Student: The target is a YCII-related domain-containing protein from Dermacoccus: MTIFAVTCTYVDDERRLSARRPARYAWFQELEASGRLLASGQLSGEGMPRGLLLLEAADAGEAARLLDDDPFEVEGVVTQRLIGRWHATLGTWAGRS

The starting design is a 90-residue minibinder: SVKEFLRSVLELYFEGDGFAEGIFRRRISDNLTVIFSAVVEDGEFRSEARLEIKGPLTEEEKREARELVEEFEEGVEEFRRELRRRLREQ

Co-folded model of the target and the binder:
Amino acid sequence: MTIFAVTCTYVDDERRLSARRPARYAWFQELEASGRLLASGQLSGEGMPRGLLLLEAADAGEAARLLDDDPFEVEGVVTQRLIGRWHATLGTWAGRS
Amino acid sequence: SVKEFLRSVLELYFEGDGFAEGIFRRRISDNLTVIFSAVVEDGEFRSEARLEIKGPLTEEEKREARELVEEFEEGVEEFRRELRRRLREQ
């Protein structure tokens, strides 16, 4: 099991985000049910809105291909996306890779 | 930043199990997305830069993409030298 941390930065346009959020939630539920999405959530802070996802994938390329179907990505409201292999060192998820 | 992304991949190589990878994607416009990938494996820092172009680009969009690619190329050269230096110190 290989985990990827994904940071998404979104447009600062709540109307556009809200319009697509229900579809994104449905997509998240599908990924969670198949074991691919381990966690999703918003990141608090200053600046542009951002989200954090933890995905199971074989490599960074597969993670990217999964994310290309994200309703936020399809709508064009994701302005930046960083994918990195996540090495859990301590906590509930440590040692699961 | 692009250089922060590259730094993080390099550091994960030394702090992890000898393999690190990441992808940085920036949507400049509906017609232009810049994608950078980096992998550190077997003592080598490998990288790729791609542009996805869907239509005509403005001069400002071209300039922004060029700046990101330049930052990436500078960062790759910097961190490839750093990787070699740190491996020699082992």

Where do they meet?

Tutor: The binder's first strand pairs with the target's backbone at Thr79, Arg81, Ile83 and Arg85, while its side chains also reach target Phe4, Ala60, Glu73 and Leu82. All structures and binding effects here are computed from models, not measured.

Student: Binder Gly22 grazes target Ile83 and Gly84, and Arg25 salt-bridges target Glu73 beside the like-charged Arg81. How would p.Gly22Asp with p.Arg25Tyr change the interaction?

Tutor: It is predicted to weaken it greatly. No reliable pose emerges; either larger residue 22 or an aromatic ring at 25 may disturb the strand pairing.

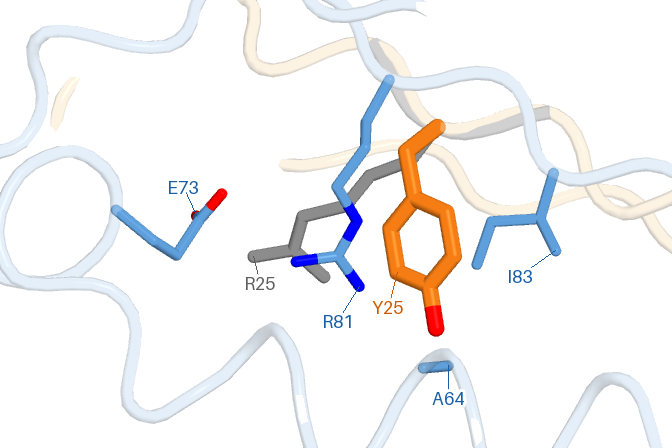
p.Arg25Tyr overlaid on the earlier pose near target Glu73 and Arg81, with the old side chain gray, the new orange and target residues blue. In every panel, a dashed line is a polar contact in that particular model; the discussion ignores those that don't recur across predictions.

Student: Binder Leu12 brushes target Arg85 and His87, Phe24 rests on Gln80 and Leu82, and Arg27 salt-bridges Glu73. What happens with p.Leu12Asn, p.Phe24Trp and p.Arg27His?

Tutor: Predicted binding gets weaker. The model cannot place this binder with confidence, so no single replacement can be blamed.

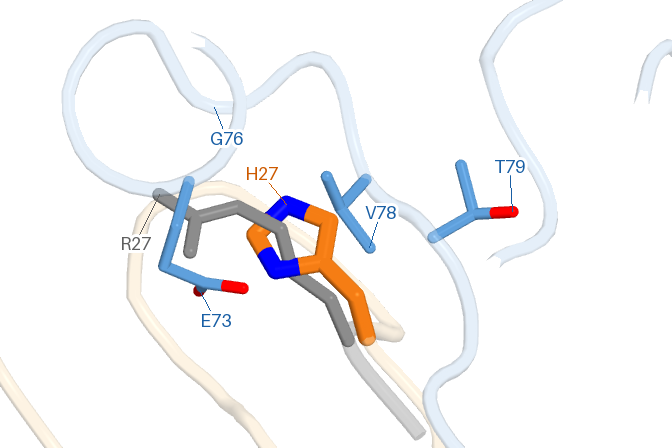
p.Arg27His overlaid on the earlier pose near target Glu73 and Thr79.

Student: Binder Val9 has no stable target contact, and Arg25 still lies between target Glu73 and Arg81. What are p.Val9Ile and p.Arg25Gln likely to do to binding?

Tutor: Likely enhance it, so both are carried forward. Gln25 hydrogen-bonds to both residues, and binder Phe19 gains a backbone bond to target His87. A neutral amide plausibly serves both charges without repelling Arg81, though Ile9 may help indirectly.

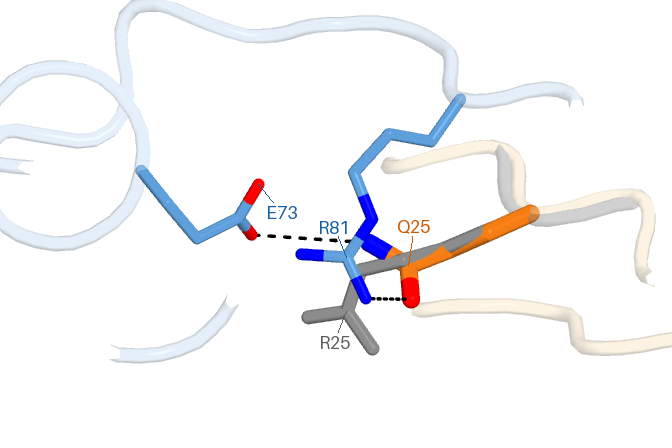
p.Arg25Gln with target Glu73 and Arg81.

Student: Binder Leu12 is peripheral, while Glu21 nestles against target Phe4, Asp59, Ala60 and Arg85, hydrogen-bonding to Ala60's backbone. I only have budget for improvements. Does p.Leu12His with p.Glu21Met qualify?

Tutor: It doesn't; predicted binding goes down. The pose changes, with Met21 pairing to target Ile83 instead of Arg85 and His12 making no lasting contact. Methionine's lack of a carboxylate may remove an anchor.

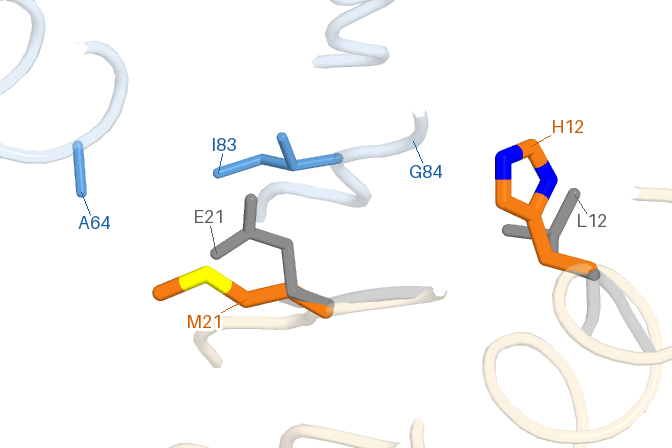
p.Glu21Met and p.Leu12His near target Ile83 and Gly84, with the old binder overlaid on the new pose.

Student: Binder Ile23 sits on target Ala60 and Ile83, and Gln25 links Glu73 and Arg81. How does p.Ile23Val with p.Gln25His stack up against the running best?

Tutor: Far behind it in the predictions. Val23 keeps its partners, but His25 loses the Glu73 bond, and several contacts with target Arg85 disappear. A rigid ring may span this site less well than glutamine.

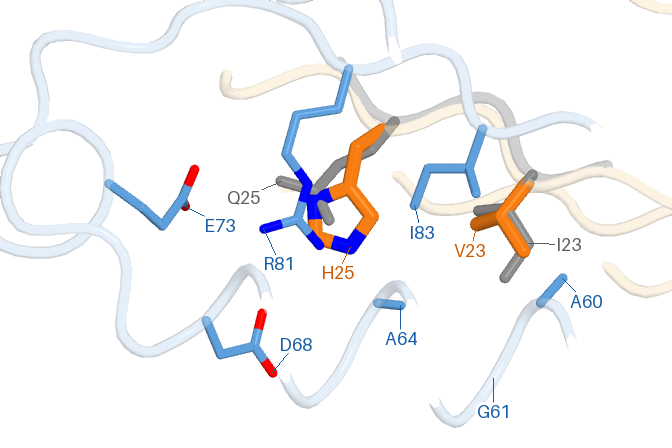
p.Gln25His and p.Ile23Val among target Ala60, Glu73, Arg81 and Ile83.

Student: Binder Leu12 only skims the target, and Phe19 lies against target Arg85, with backbone bonds to it and His87. Is binding lost with p.Leu12Ala and p.Phe19Glu?

Tutor: No, a gain is predicted, and both join the running best. Glu19 salt-bridges Arg85 and keeps the His87 bond, while Ala12 just brushes His87. The charge pairing is a plausible cause, though it isn't isolated.

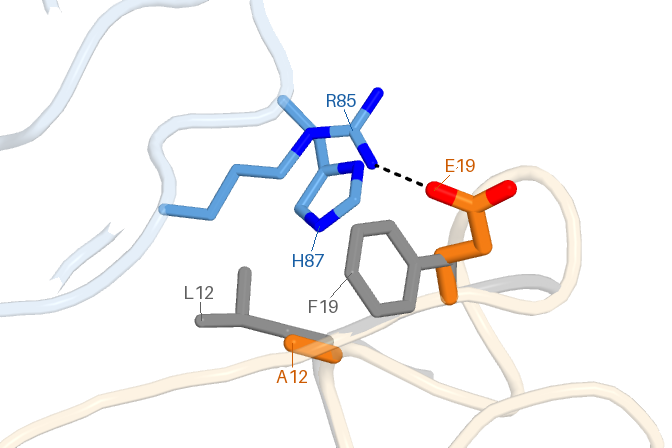
p.Phe19Glu and p.Leu12Ala beside target Arg85 and His87.

Student: Binder Phe5 and Ala12 graze target Ile83 and His87 respectively, and Arg26 hydrogen-bonds to Gln80. How would p.Phe5Val, p.Ala12Tyr and p.Arg26Leu change the interaction?

Tutor: They would weaken it sharply, by prediction. Val5 meets target Leu82, Tyr12 skims Gly84 and Arg85, and Leu26 touches Gln80 without a hydrogen bond. That loss may matter, and binder Arg27 gaining a salt bridge to target Glu73 doesn't rescue the variant.

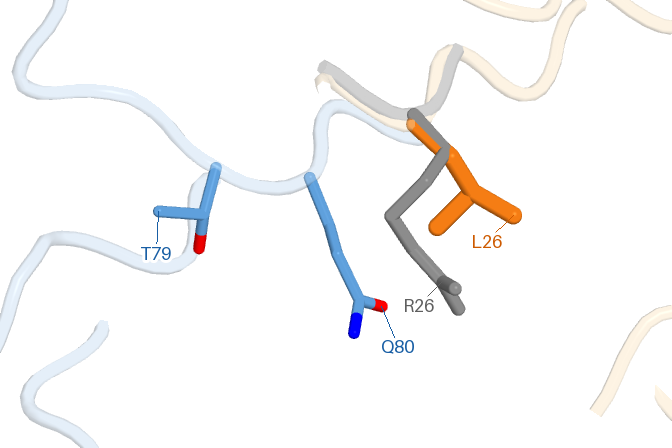
p.Arg26Leu beside target Thr79 and Gln80.

Student: Binder Glu21 bonds to target Ala60's backbone, and Ile23 covers Ala60 and Ile83. What happens if we go with p.Glu21Gln and p.Ile23Val?

Tutor: Modelled binding gets weaker. Both keep the same contacts, which therefore don't explain it. The lost charge or the missing methylene might count.

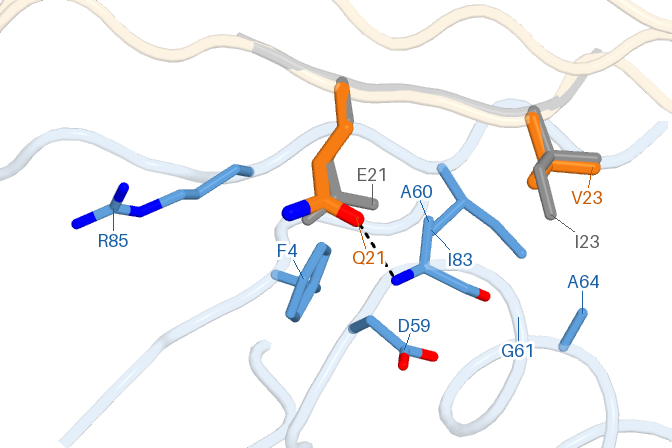
p.Glu21Gln and p.Ile23Val near target Phe4, Ala60, Ile83 and Arg85.

Student: Binder Glu19 salt-bridges target Arg85, Ile23 contacts Ala60 and Ile83, and Arg26 bonds to Gln80. What are p.Glu19Asp, p.Ile23Val and p.Arg26Ala likely to do?

Tutor: Likely diminish binding. Val23 holds its contacts, but Asp19 loses the salt bridge and Ala26 hardly reaches the target. The shorter side chains seem to cost polar bonds, even though binder Arg27 pairs with target Glu73.

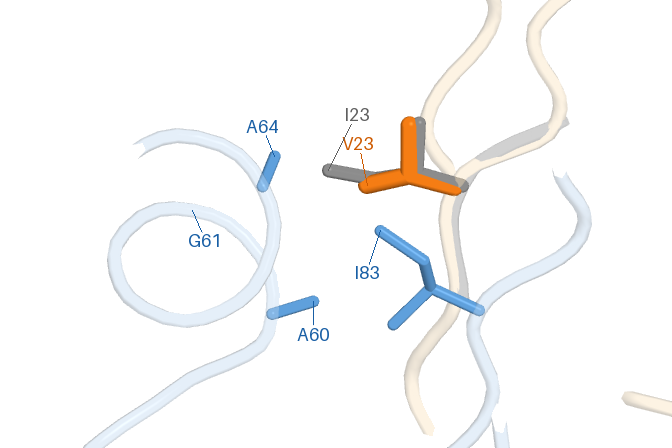
p.Ile23Val near target Ala60 and Ile83.

Student: Binder Asp30, in a loop, and Lys62, in the second helix, have no persistent target contacts. Does p.Asp30Asn with p.Lys62Arg earn a place in my budget?

Tutor: It doesn't; predicted binding is about flat, so neither is kept. The new residues also stay off the target, which probably explains it.

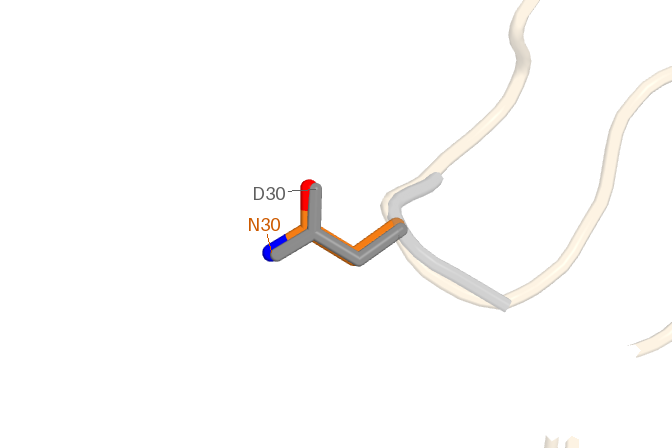
p.Asp30Asn, with no target residue near enough to draw.

Student: Binder Phe5 brushes target Ile83, Asp17 salt-bridges Arg85, and Glu21 engages Phe4, Asp59 and Ala60. How does a variant with p.Phe5Ile, p.Asp17Ser and p.Glu21Ala compare with the running best?

Tutor: It is predicted to fall far behind, with no trustworthy pose. Removing two acidic side chains may leave this end of the strand unanchored.

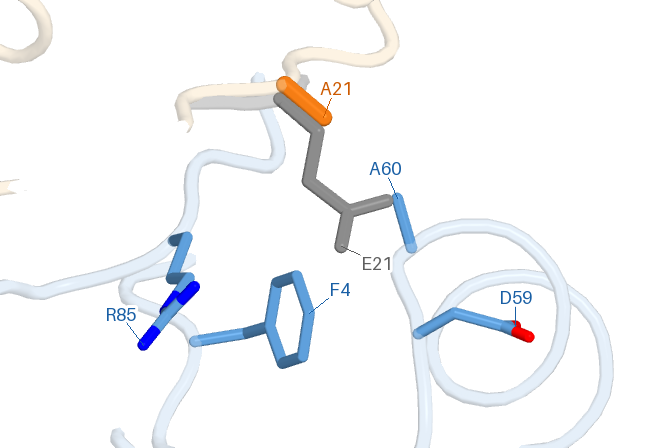
p.Glu21Ala overlaid on the earlier pose near target Phe4, Asp59, Ala60 and Arg85.

Student: Binder Phe5 is marginal, Phe24 covers target Gln80 and Leu82, and Arg26 bonds to Gln80. Is binding lost with p.Phe5Ile, p.Phe24Glu and p.Arg26Tyr?

Tutor: Yes, predicted binding declines. Ile5 and Glu24 touch Leu82, and Tyr26 leans on Gln80 without hydrogen bonding. A carboxylate is probably a poor cover for leucine, though the lost bond may contribute too.

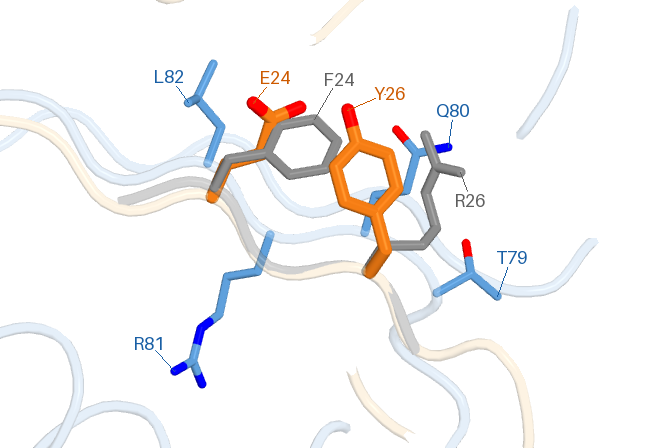
p.Phe24Glu and p.Arg26Tyr near target Gln80 and Leu82.

Student: Binder Thr33, in the second strand, and Lys62 and Arg63, in the second helix, make no consistent target contact. How would p.Thr33Ile, p.Lys62Arg and p.Arg63Glu change the interaction?

Tutor: They are expected to strengthen it, and all three are kept. Ile33 just reaches target Glu73, while Arg62 and Glu63 stay clear. Binder Arg27 gains a salt bridge and a hydrogen bond to Glu73's backbone. Isoleucine suits strands and may steady the sheet, but the cause is unresolved.

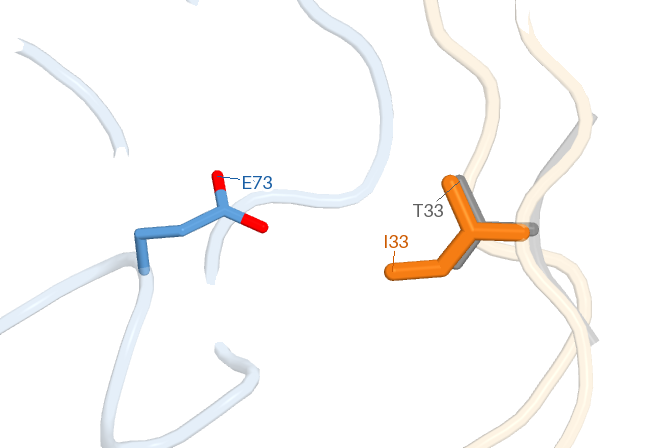
p.Thr33Ile beside target Glu73.

Student: Binder Ala20 is off the interface, Gly22 skims target Ala60, Ile83 and Gly84, and Arg26 bonds to Gln80. What happens with p.Ala20Glu, p.Gly22Gln and p.Arg26Glu?

Tutor: Computed binding gets weaker. Glu20 grazes target His87, Gln22 presses on Gly84, and Glu26 loses the hydrogen bond. Binder Glu19 loses its salt bridge, and Glu21 leaves target Phe4 and Asp59, suggesting that added bulk displaces the strand.

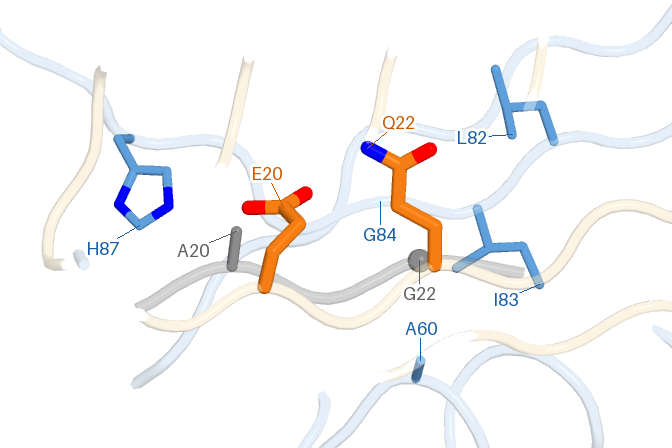
p.Gly22Gln and p.Ala20Glu near target Ile83, Gly84 and His87.

Student: Binder Phe5 now rests on target Leu82, and Ile23 on Ala60 and Ile83. What are p.Phe5Tyr and p.Ile23Val likely to do?

Tutor: Likely diminish binding. Unchanged contacts offer no explanation. Every variant carrying Val23 has fallen behind, hinting that isoleucine fills the space better, but it never comes alone.

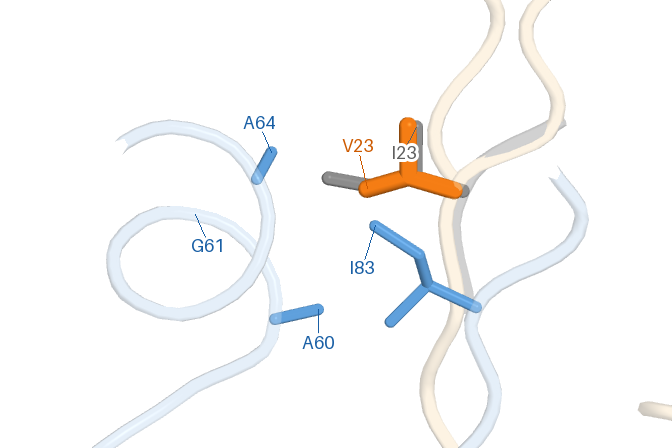
p.Ile23Val near target Ala60 and Ile83.

Student: Binder Glu19 pairs with target Arg85, and Arg27 holds Glu73 while lying against Gly76 and Thr79. On my budget, does p.Glu19Asp with p.Arg27His qualify?

Tutor: It doesn't; predicted binding goes down. His27 still hydrogen-bonds to Glu73, but both salt bridges vanish, as does binder Gln25's bond to Glu73. Aspartate probably lacks the reach, and histidine a dependable positive charge.

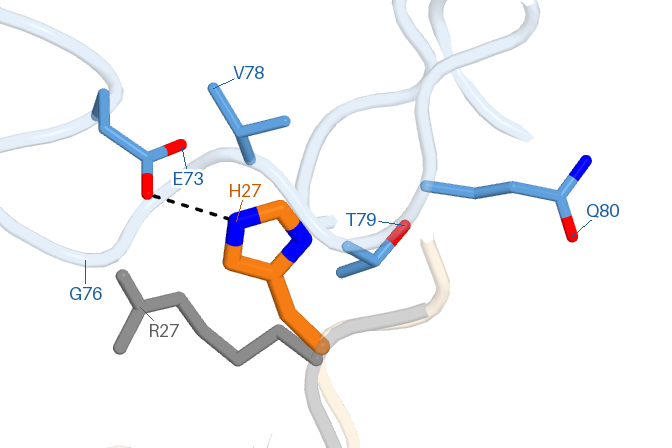
p.Arg27His among target Glu73, Gly76, Val78 and Thr79.

Student: Which design is best overall?

Tutor: The one carrying p.Val9Ile, p.Leu12Ala, p.Phe19Glu, p.Arg25Gln, p.Thr33Ile, p.Lys62Arg and p.Arg63Glu. It is predicted to bind far better than the start, with a confidently modelled interface.

Its sequence is: SVKEFLRSILEAYFEGDGEAEGIFQRRISDNLIVIFSAVVEDGEFRSEARLEIKGPLTEEEREEARELVEEFEEGVEEFRRELRRRLREQ

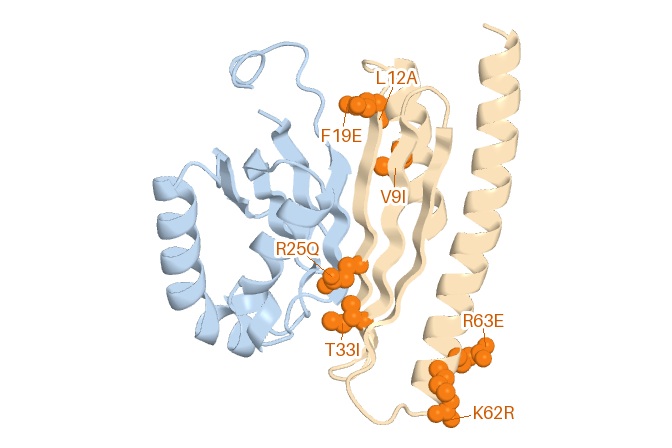
The final complex, with the target pale blue, the binder pale orange and side chains differing from the start as orange spheres.

Student: So what does this target want from a binder?

Tutor: The predictions favor a strand paired along target Thr79 to His87. On the binder, that means glutamate at 19 for target Arg85, and at 21 for the Phe4, Asp59 and Ala60 patch. It means hydrophobic Ile23 against target Ala60 and Ile83, with Phe5 and Phe24 over Leu82. Neutral Gln25 links target Glu73 and Arg81, Arg26 bonds to Gln80, and Arg27 pairs with Glu73.

Since replacements always come in groups, the warnings are inferences. The predictions disfavor shortening binder residues 19 or 23, removing the acid at 21, enlarging Gly22, putting rings at 25 or a charge at 24, and giving up the arginines at 26 and 27.